Researcher: The target is the putative pre-16S rRNA nuclease of Orientia tsutsugamushi: MIINSIIEFLQAADIKKQILGIDFGEKKVGVAISNIEHTVAMPLQTIFATNQDRINKIQEIAVAYNIGAIVIGLPFKLDGTETSQTHRVKDFANKLANKLLLPIFLCDERLTSKAANNLLKMGNIKRKVRNAIDDRVAASIILEGTLKRMQNSKSYF

The starting design is an 84-residue minibinder: MKKEEIKEEIRIIFRILFARAKELGEDNGEEFKKFEKEYEKLAEKGNLPALYKLIKKFPYFKEENKDYKDFMKIVEELLKKLEK

The predicted pose of the binder on its target:
Amino acid sequence: MIINSIIEFLQAADIKKQILGIDFGEKKVGVAISNIEHTVAMPLQTIFATNQDRINKIQEIAVAYNIGAIVIGLPFKLDGTETSQTHRVKDFANKLANKLLLPIFLCDERLTSKAANNLLKMGNIKRKVRNAIDDRVAASIILEGTLKRMQNSKSYF
Amino acid sequence: MKKEEIKEEIRIIFRILFARAKELGEDNGEEFKKFEKEYEKLAEKGNLPALYKLIKKFPYFKEENKDYKDFMKIVEELLKKLEK
């Protein structure tokens, strides 16, 4: 089921299971995983479109790691309008939701942390570090942002 | 740089190093699983100096790796900035 609210996602995610983060690309899919406590995001692996059915591979990962929820980064233009990539991600998310009976949150990628945004956009990050950010690391940044939003929402309960 | 930006760059570097260690260590079984558990514990606490020490002592981060040395030097510099 596709969830658009962080509060609904916090309520739907199994508190005893890990959360998967996904950075979707047509050639590569970056995958990250949370700890059980939903406080730490770690890179896991890259799925290559040329080598595997991406939906099937994500299902295998979800079973192997006992995943209880999924976060997928959703790209927009800065003004909030959708792109062709926005539509591809939504199509991918729908196919994944039909195969897996797990809550799926579509995370607006414009809502990455202010600190991460400043580092990457303002050029404050060392060039060697920036060039080493791959699909898995990007997925972990997306997942971390969502985990922080979930933690902030808990302080209302 | 603000303190939170410094911490975020350190976390990004640790994620890069962790991803590379996982890629290299998948066949090492129990030793790598122990490293993963300790990494998760320290990351949850936000203890960046302890994560630095953990990464420094495990063999998956061999000294002959040029990127490893450069990344750890950058982390050391950033950690000093947090003390000020």

What is the site like?

Modeller: One part of the target site offers hydrophobic residues, including Leu119, Leu120, Ile125, Val129, Ile133 and Ile141, among charged ones such as Lys128, Arg136 and Glu144. Another offers Val40, Met42 and Pro43 near Glu37. The binder's first helix spans both, assisted by its second and fourth. All structures and outcomes here are predictions, with no binding measured. Each mutant is made from and compared with the reference, the best design so far.

Researcher: What do p.Glu8Asn and p.Ile12Phe do in the first helix?

Modeller: Glu8 forms a salt bridge with target Lys148, and Ile12 rests against target Ile133 and Ile141. The mutant is a far poorer predicted binder, with no reliable placement. Phenylalanine may crowd the isoleucines, but the mutations cannot be judged separately.

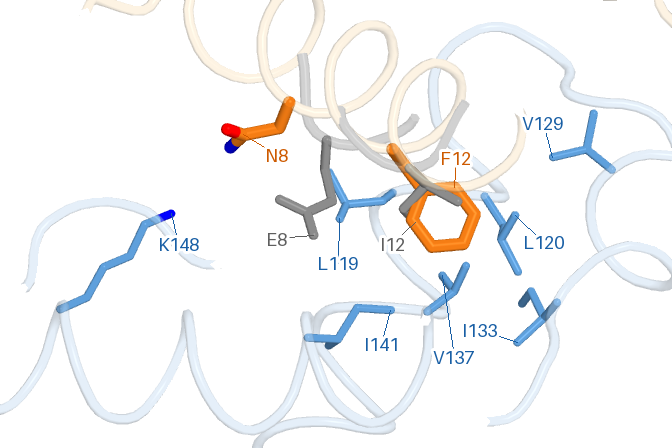
The mutations p.Ile12Phe and p.Glu8Asn, with old side chains gray, new ones orange, and target residues, including Ile133, Ile141 and Lys148, blue. Dashes in these pictures mark polar contacts in a single prediction; the text follows the consensus of the predictions, so the two can differ.

Researcher: And p.Glu23Leu, p.Asp70Asn and p.Phe71Leu?

Modeller: Glu23 pairs with target Arg136. In the fourth helix, Asp70 pairs with target Lys128, while Phe71 covers that lysine, Val129 and Ala132. The predicted effect is strongly negative, and the complex is uncertain. Removing both acids and the ring plausibly costs attraction and packing together.

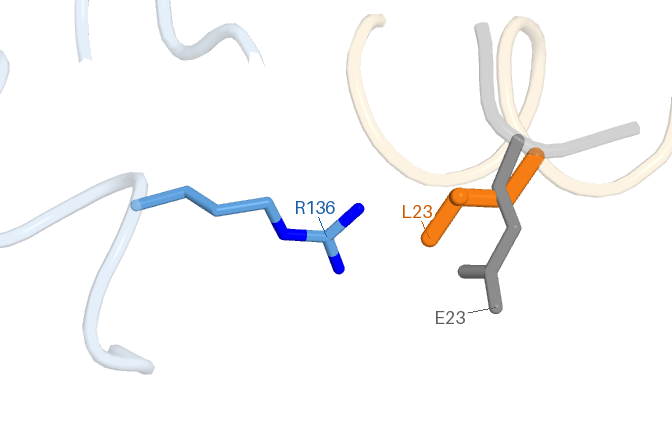
The mutation p.Glu23Leu beside target Arg136, overlaid on the reference pose.

Researcher: What about p.Ile16Tyr with p.Ala43Gly?

Modeller: Ile16 meets target Ala132 and Val137; Ala43, in the second helix, meets target Val40. This pair is expected to hurt badly, and no dependable arrangement emerges. Tyrosine may be too bulky, and glycine may loosen the helix.

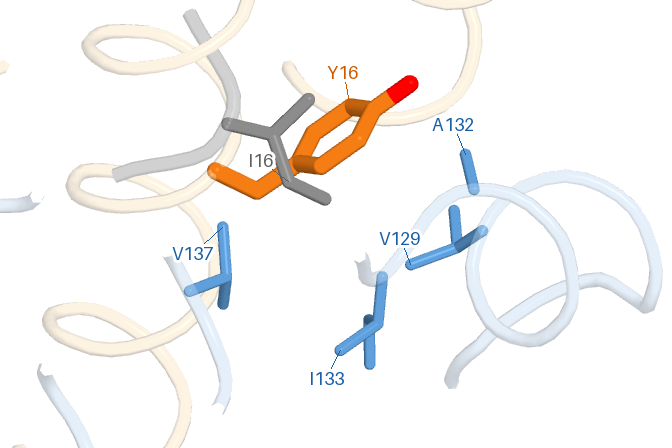
The mutation p.Ile16Tyr among target Val129, Ala132, Ile133 and Val137.

Researcher: Suppose p.Ala43Gly comes with p.Tyr39Glu instead.

Modeller: Tyr39 lies against target Met42, a helical turn from where Ala43 meets target Val40. The mutant is expected to be a much weaker binder. Its placement is unresolved, but both mutations remove nonpolar surface that this patch probably needs.

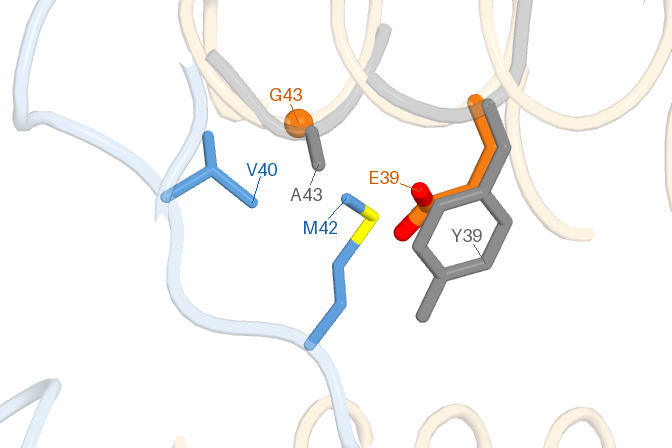
The mutations p.Tyr39Glu and p.Ala43Gly by target Val40 and Met42, overlaid on the reference pose.

Researcher: How do p.Glu9Asp, p.Ile13Lys and p.Glu40Asp fare?

Modeller: Glu9 touches target Leu119 and Ile125 and hydrogen-bonds to the target's Lys126 backbone. Ile13 contacts target Val129, and Glu40 target Met42. The set is expected to reduce affinity sharply, with no trustworthy binding mode. A charged lysine facing valine is one possible cause.

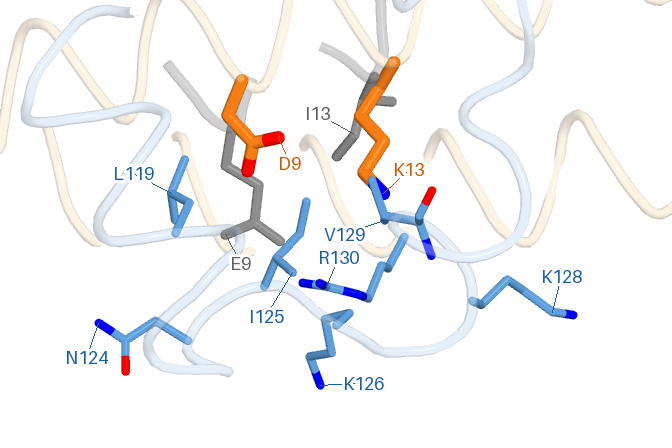
The mutations p.Glu9Asp and p.Ile13Lys near target Leu119, Ile125 and Val129, overlaid on the reference pose.

Researcher: What follows from p.Met1His, p.Ile13Ala and p.Phe18Met?

Modeller: Met1 grazes target Leu119, Ile13 meets target Val129, and Phe18 covers target Met42 and Pro43. This is a much poorer predicted binder. It shifts position: His1 has no steady partner, Ala13 meets target Leu119, and Met18 only brushes target Met42. Reduced hydrophobic coverage may be responsible.

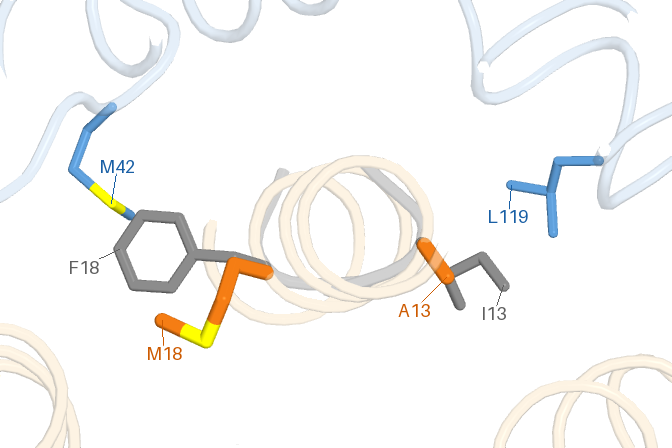
The mutations p.Phe18Met and p.Ile13Ala with target Met42 and Leu119, the old binder overlaid on the new pose.

Researcher: And p.Glu44Phe with p.Ile74Val?

Modeller: Glu44 hydrogen-bonds to target Thr39 but sits near the like charge of target Glu37. Ile74 leans on target Lys126. The predicted effect is negative, so the starting design remains the reference. Phe44 reaches target Ser34, Asn35, Val40 and Met42, and Val74 meets target Ile125. These contacts do not explain the decline.

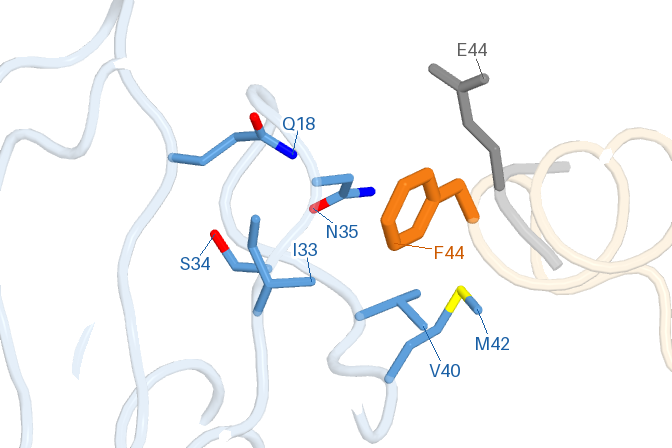
The mutation p.Glu44Phe near target Asn35, Val40 and Met42, the old binder overlaid on the new pose.

Researcher: What about p.Glu5Gln, p.Arg15Ala and p.Glu44Lys?

Modeller: Glu5 hydrogen-bonds to target Asn118, Arg15 engages target Ala41, Pro43 and Glu144, and Glu44 lies near target Glu37. The mutant is a better predicted binder and becomes the reference, carrying all three forward. Gln5 keeps the hydrogen bond, Ala15 retains only the proline contact, and Lys44 forms a salt bridge with target Glu37. Turning repulsion into attraction may outweigh losing the arginine's salt bridge, though no mutation is isolated.

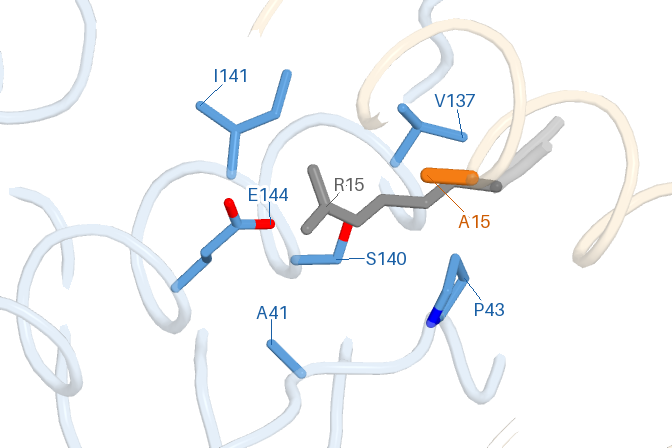
The mutation p.Arg15Ala with target Ala41, Pro43 and Glu144.

Researcher: How about p.Arg11Phe, p.Phe71Tyr and p.Leu78Tyr?

Modeller: Arg11 pairs with target Glu144, Phe71 covers target Lys128, Val129 and Ala132, and Leu78 skims target Lys126. Together they are expected to hurt greatly. Phe11 finds no stable partner and Tyr71 loses target Ala132, although Tyr78 hydrogen-bonds to target Lys126. That bond perhaps cannot repay the lost salt bridge and packing.

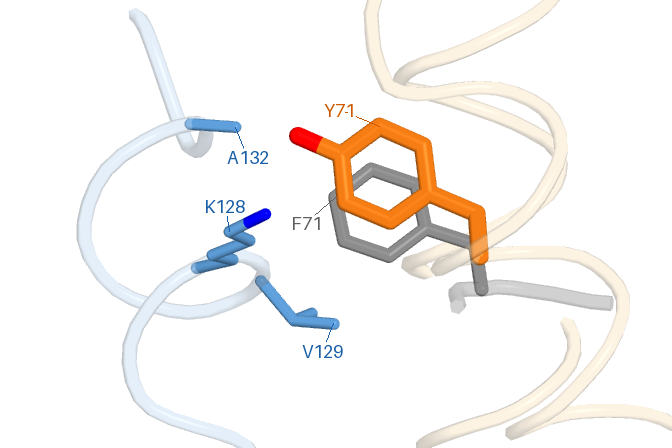
The mutation p.Phe71Tyr against target Lys128, Val129 and Ala132.

Researcher: What do p.Lys44Arg, p.Ile74Asn and p.Leu78Asn do?

Modeller: Lys44 pairs with target Glu37, Ile74 now rests on target Ile125, and Leu78 grazes target Lys126. A much weaker binder is expected, without a credible placement. Arginine keeps the charge, so suspicion falls more on the asparagines, which are polar and poor helix formers.

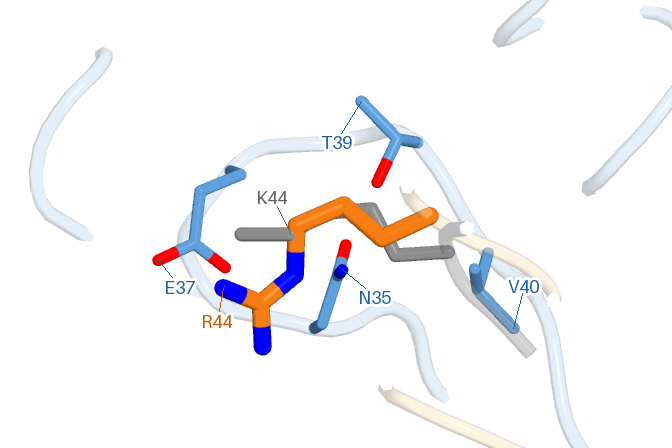
The mutation p.Lys44Arg near target Asn35, Glu37, Thr39 and Val40.

Researcher: And p.Glu40Arg with p.Phe71Trp?

Modeller: Glu40 touches target Asn35 and Met42 near Glu37, while Phe71 sits on target Lys128, Val129 and Ala132. The predicted effect is heavily negative, leaving the geometry uncertain. Tryptophan may overfill its space, though the arginine could also contribute.

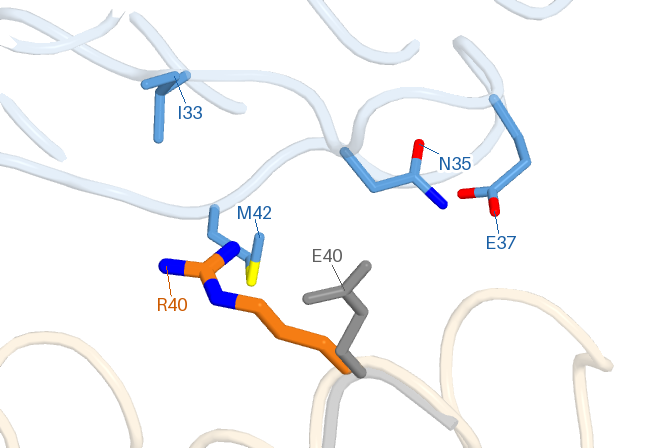
The mutation p.Glu40Arg near target Asn35, Glu37 and Met42, overlaid on the reference pose.

Researcher: What happens with p.Glu9Met and p.Phe18Tyr?

Modeller: In this reference, Glu9 touches target Ala115 and pairs with target Lys126; Phe18 covers target Met42 and Pro43. The pair is expected to enhance affinity, and both enter the new reference. Met9 nestles against target Leu119, Leu120 and Ile125, while Tyr18 keeps the ring's partners. Binder Met1 also gains target Met122 and Gly123. A flexible nonpolar chain probably suits that hydrophobic cluster better than an acid, but the tyrosine may share the credit.

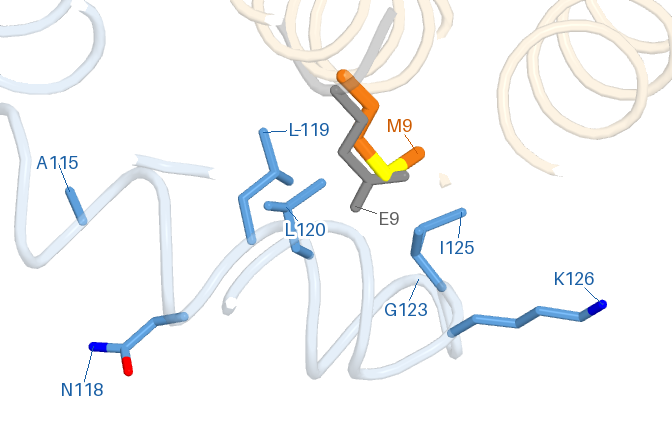
The mutation p.Glu9Met among target Leu119, Leu120, Ile125 and Lys126.

Researcher: What about p.Glu8Arg, p.Glu23Asp and p.Asp67Leu?

Modeller: Glu8 now rests on target Leu119, Glu23 scarcely reaches target Arg136, and Asp67 pairs with target Lys128. Predicted binding is about the same, so the reference stays. Arg8 hydrogen-bonds to the target's Thr112 backbone, Asp23 forms a salt bridge with target Arg136, and Leu67 touches the lysine without charge pairing. These polar contacts may be worth little in competition with water.

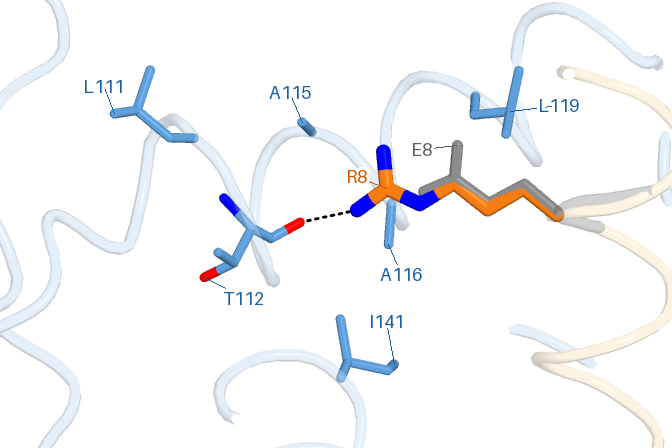
The mutation p.Glu8Arg near target Thr112, Ala116 and Leu119.

Researcher: And just p.Glu8Arg and p.Glu23Asp?

Modeller: The glutamates again start at target Leu119 and, loosely, Arg136. The predicted effect is roughly neutral, and neither mutation is kept. The same hydrogen bond and salt bridge appear. Since retaining binder Asp67 makes little difference, its replacement was probably not masking a gain.

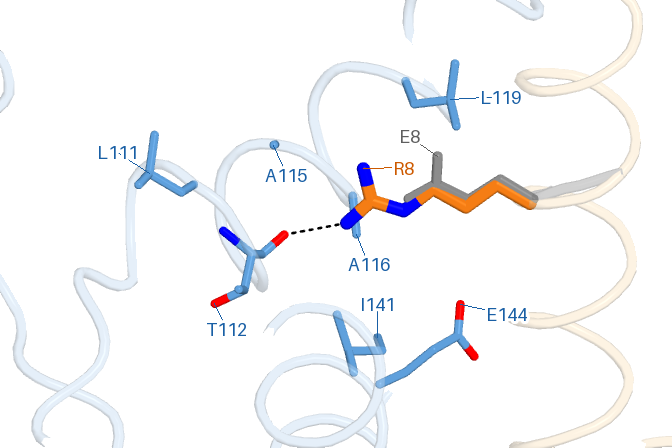
The mutation p.Glu8Arg with target Thr112, Leu119 and Glu144.

Researcher: How do p.Gln5Leu and p.Ala19Gln fare?

Modeller: Gln5 lies on target Leu119, and Ala19 on target Pro43. They are expected to reduce affinity greatly, and no convincing complex results. Glutamine may not fit where a small alanine meets the proline, although the leucine's part is unknown.

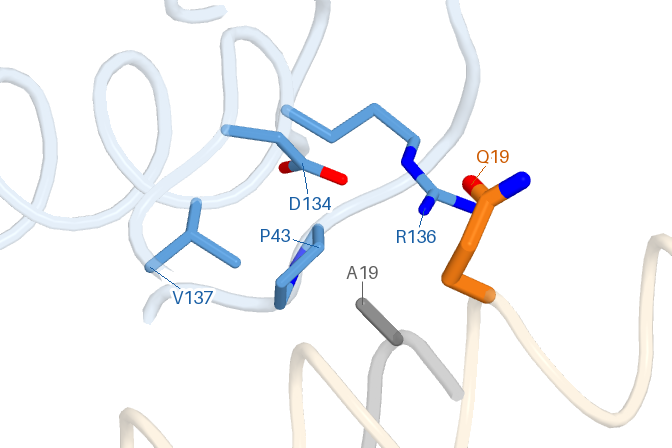
The mutation p.Ala19Gln near target Pro43, Arg136 and Val137, overlaid on the reference pose.

Researcher: What of p.Lys22Leu, p.Glu40Val and p.Glu64Asp?

Modeller: Lys22 touches target Leu44, Glu40 touches target Asn35 and Met42, and loop residue Glu64 has no steady partner. Expected affinity hardly changes, and the reference stands. Leu22 and Val40 keep those contacts, while Asp64 stays unengaged. Removing the like charge near target Glu37 seems to buy little here.

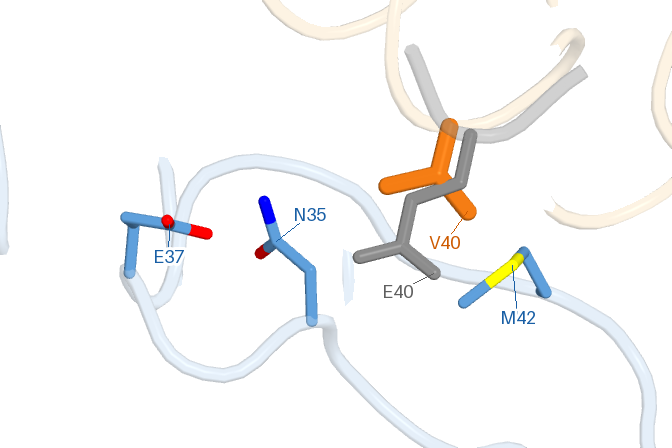
The mutation p.Glu40Val beside target Asn35, Glu37 and Met42.

Researcher: Suppose p.Glu40Val comes with p.Glu8Arg and p.Ile13Val.

Modeller: Glu40 has those same partners, Glu8 meets target Leu119, and Ile13 meets target Val129. This is a comparable predicted binder and is not adopted. Val40 preserves the packing, Arg8 again reaches the target's Thr112 backbone, and Val13 only brushes target Val129. A slightly smaller branched residue appears tolerable in this company.

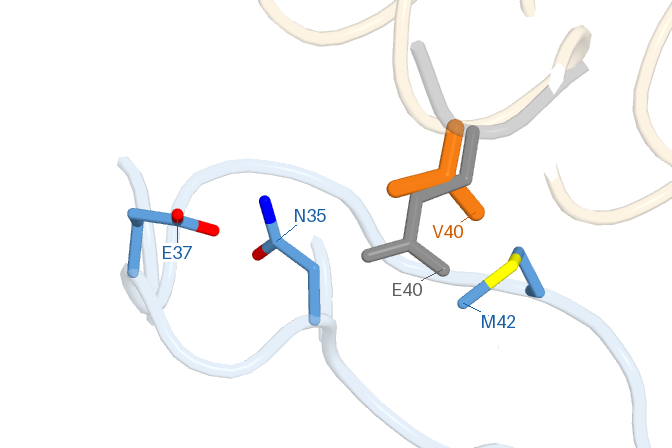
The mutation p.Glu40Val with target Asn35, Glu37 and Met42.

Researcher: And p.Met1Leu, p.Ile13Arg and p.Lys44Arg?

Modeller: Met1 contacts target Met122 and Gly123, Ile13 meets target Val129, and Lys44 pairs with target Glu37. The mutant is expected to be a far weaker binder and cannot be placed reliably. Charge at binder position 13 is again a suspect, but Arg44 has also appeared only in much poorer predicted binders.

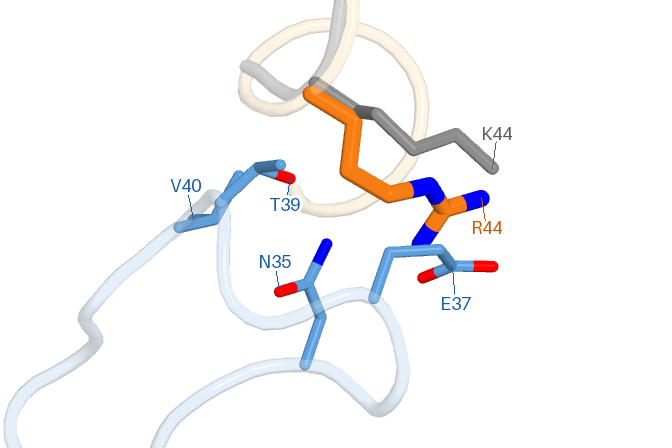
The mutation p.Lys44Arg near target Glu37, Thr39 and Val40, overlaid on the reference pose.

Researcher: Which design is best overall?

Modeller: The one carrying p.Glu5Gln, p.Glu9Met, p.Arg15Ala, p.Phe18Tyr and p.Glu44Lys. It is a far better predicted binder than the start, with a confidently modelled interface.

Its sequence is: MKKEQIKEMIRIIFAILYARAKELGEDNGEEFKKFEKEYEKLAKKGNLPALYKLIKKFPYFKEENKDYKDFMKIVEELLKKLEK

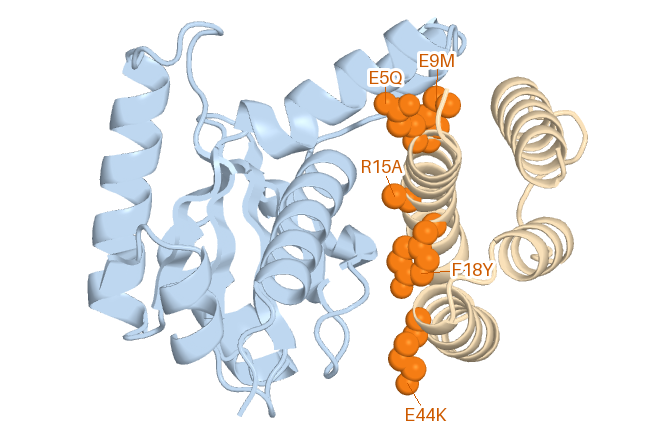
The whole final complex, with the target pale blue, the binder pale orange, and side chains differing from the start as orange spheres.

Researcher: What does this target want from a binder?

Modeller: The predictions favor a largely nonpolar face on the first helix: Met9, Ile12, Ile13 and Ile16 against the target's leucines, isoleucines and valines. Around target Val40, Met42 and Pro43, they favor small alanines at binder positions 15, 19 and 43 and aromatic rings at 18 and 39. In the fourth helix, Phe71 and Ile74 cover the target stretch from Ile125 to Ala132. Complementary charges complete the interface, with binder Lys44 facing target Glu37, binder Arg11 facing target Glu144, and binder Asp70 facing target Lys128. Binder positions 8, 22, 23, 40 and 67 accept some substitutions without predicted gain.

They disfavor charge at binder position 13, extra bulk at 12, 16 or 19, glycine at 43, asparagine at 74 and 78, and replacing Phe71. Because the mutations come in groups, each of these preferences remains an inference.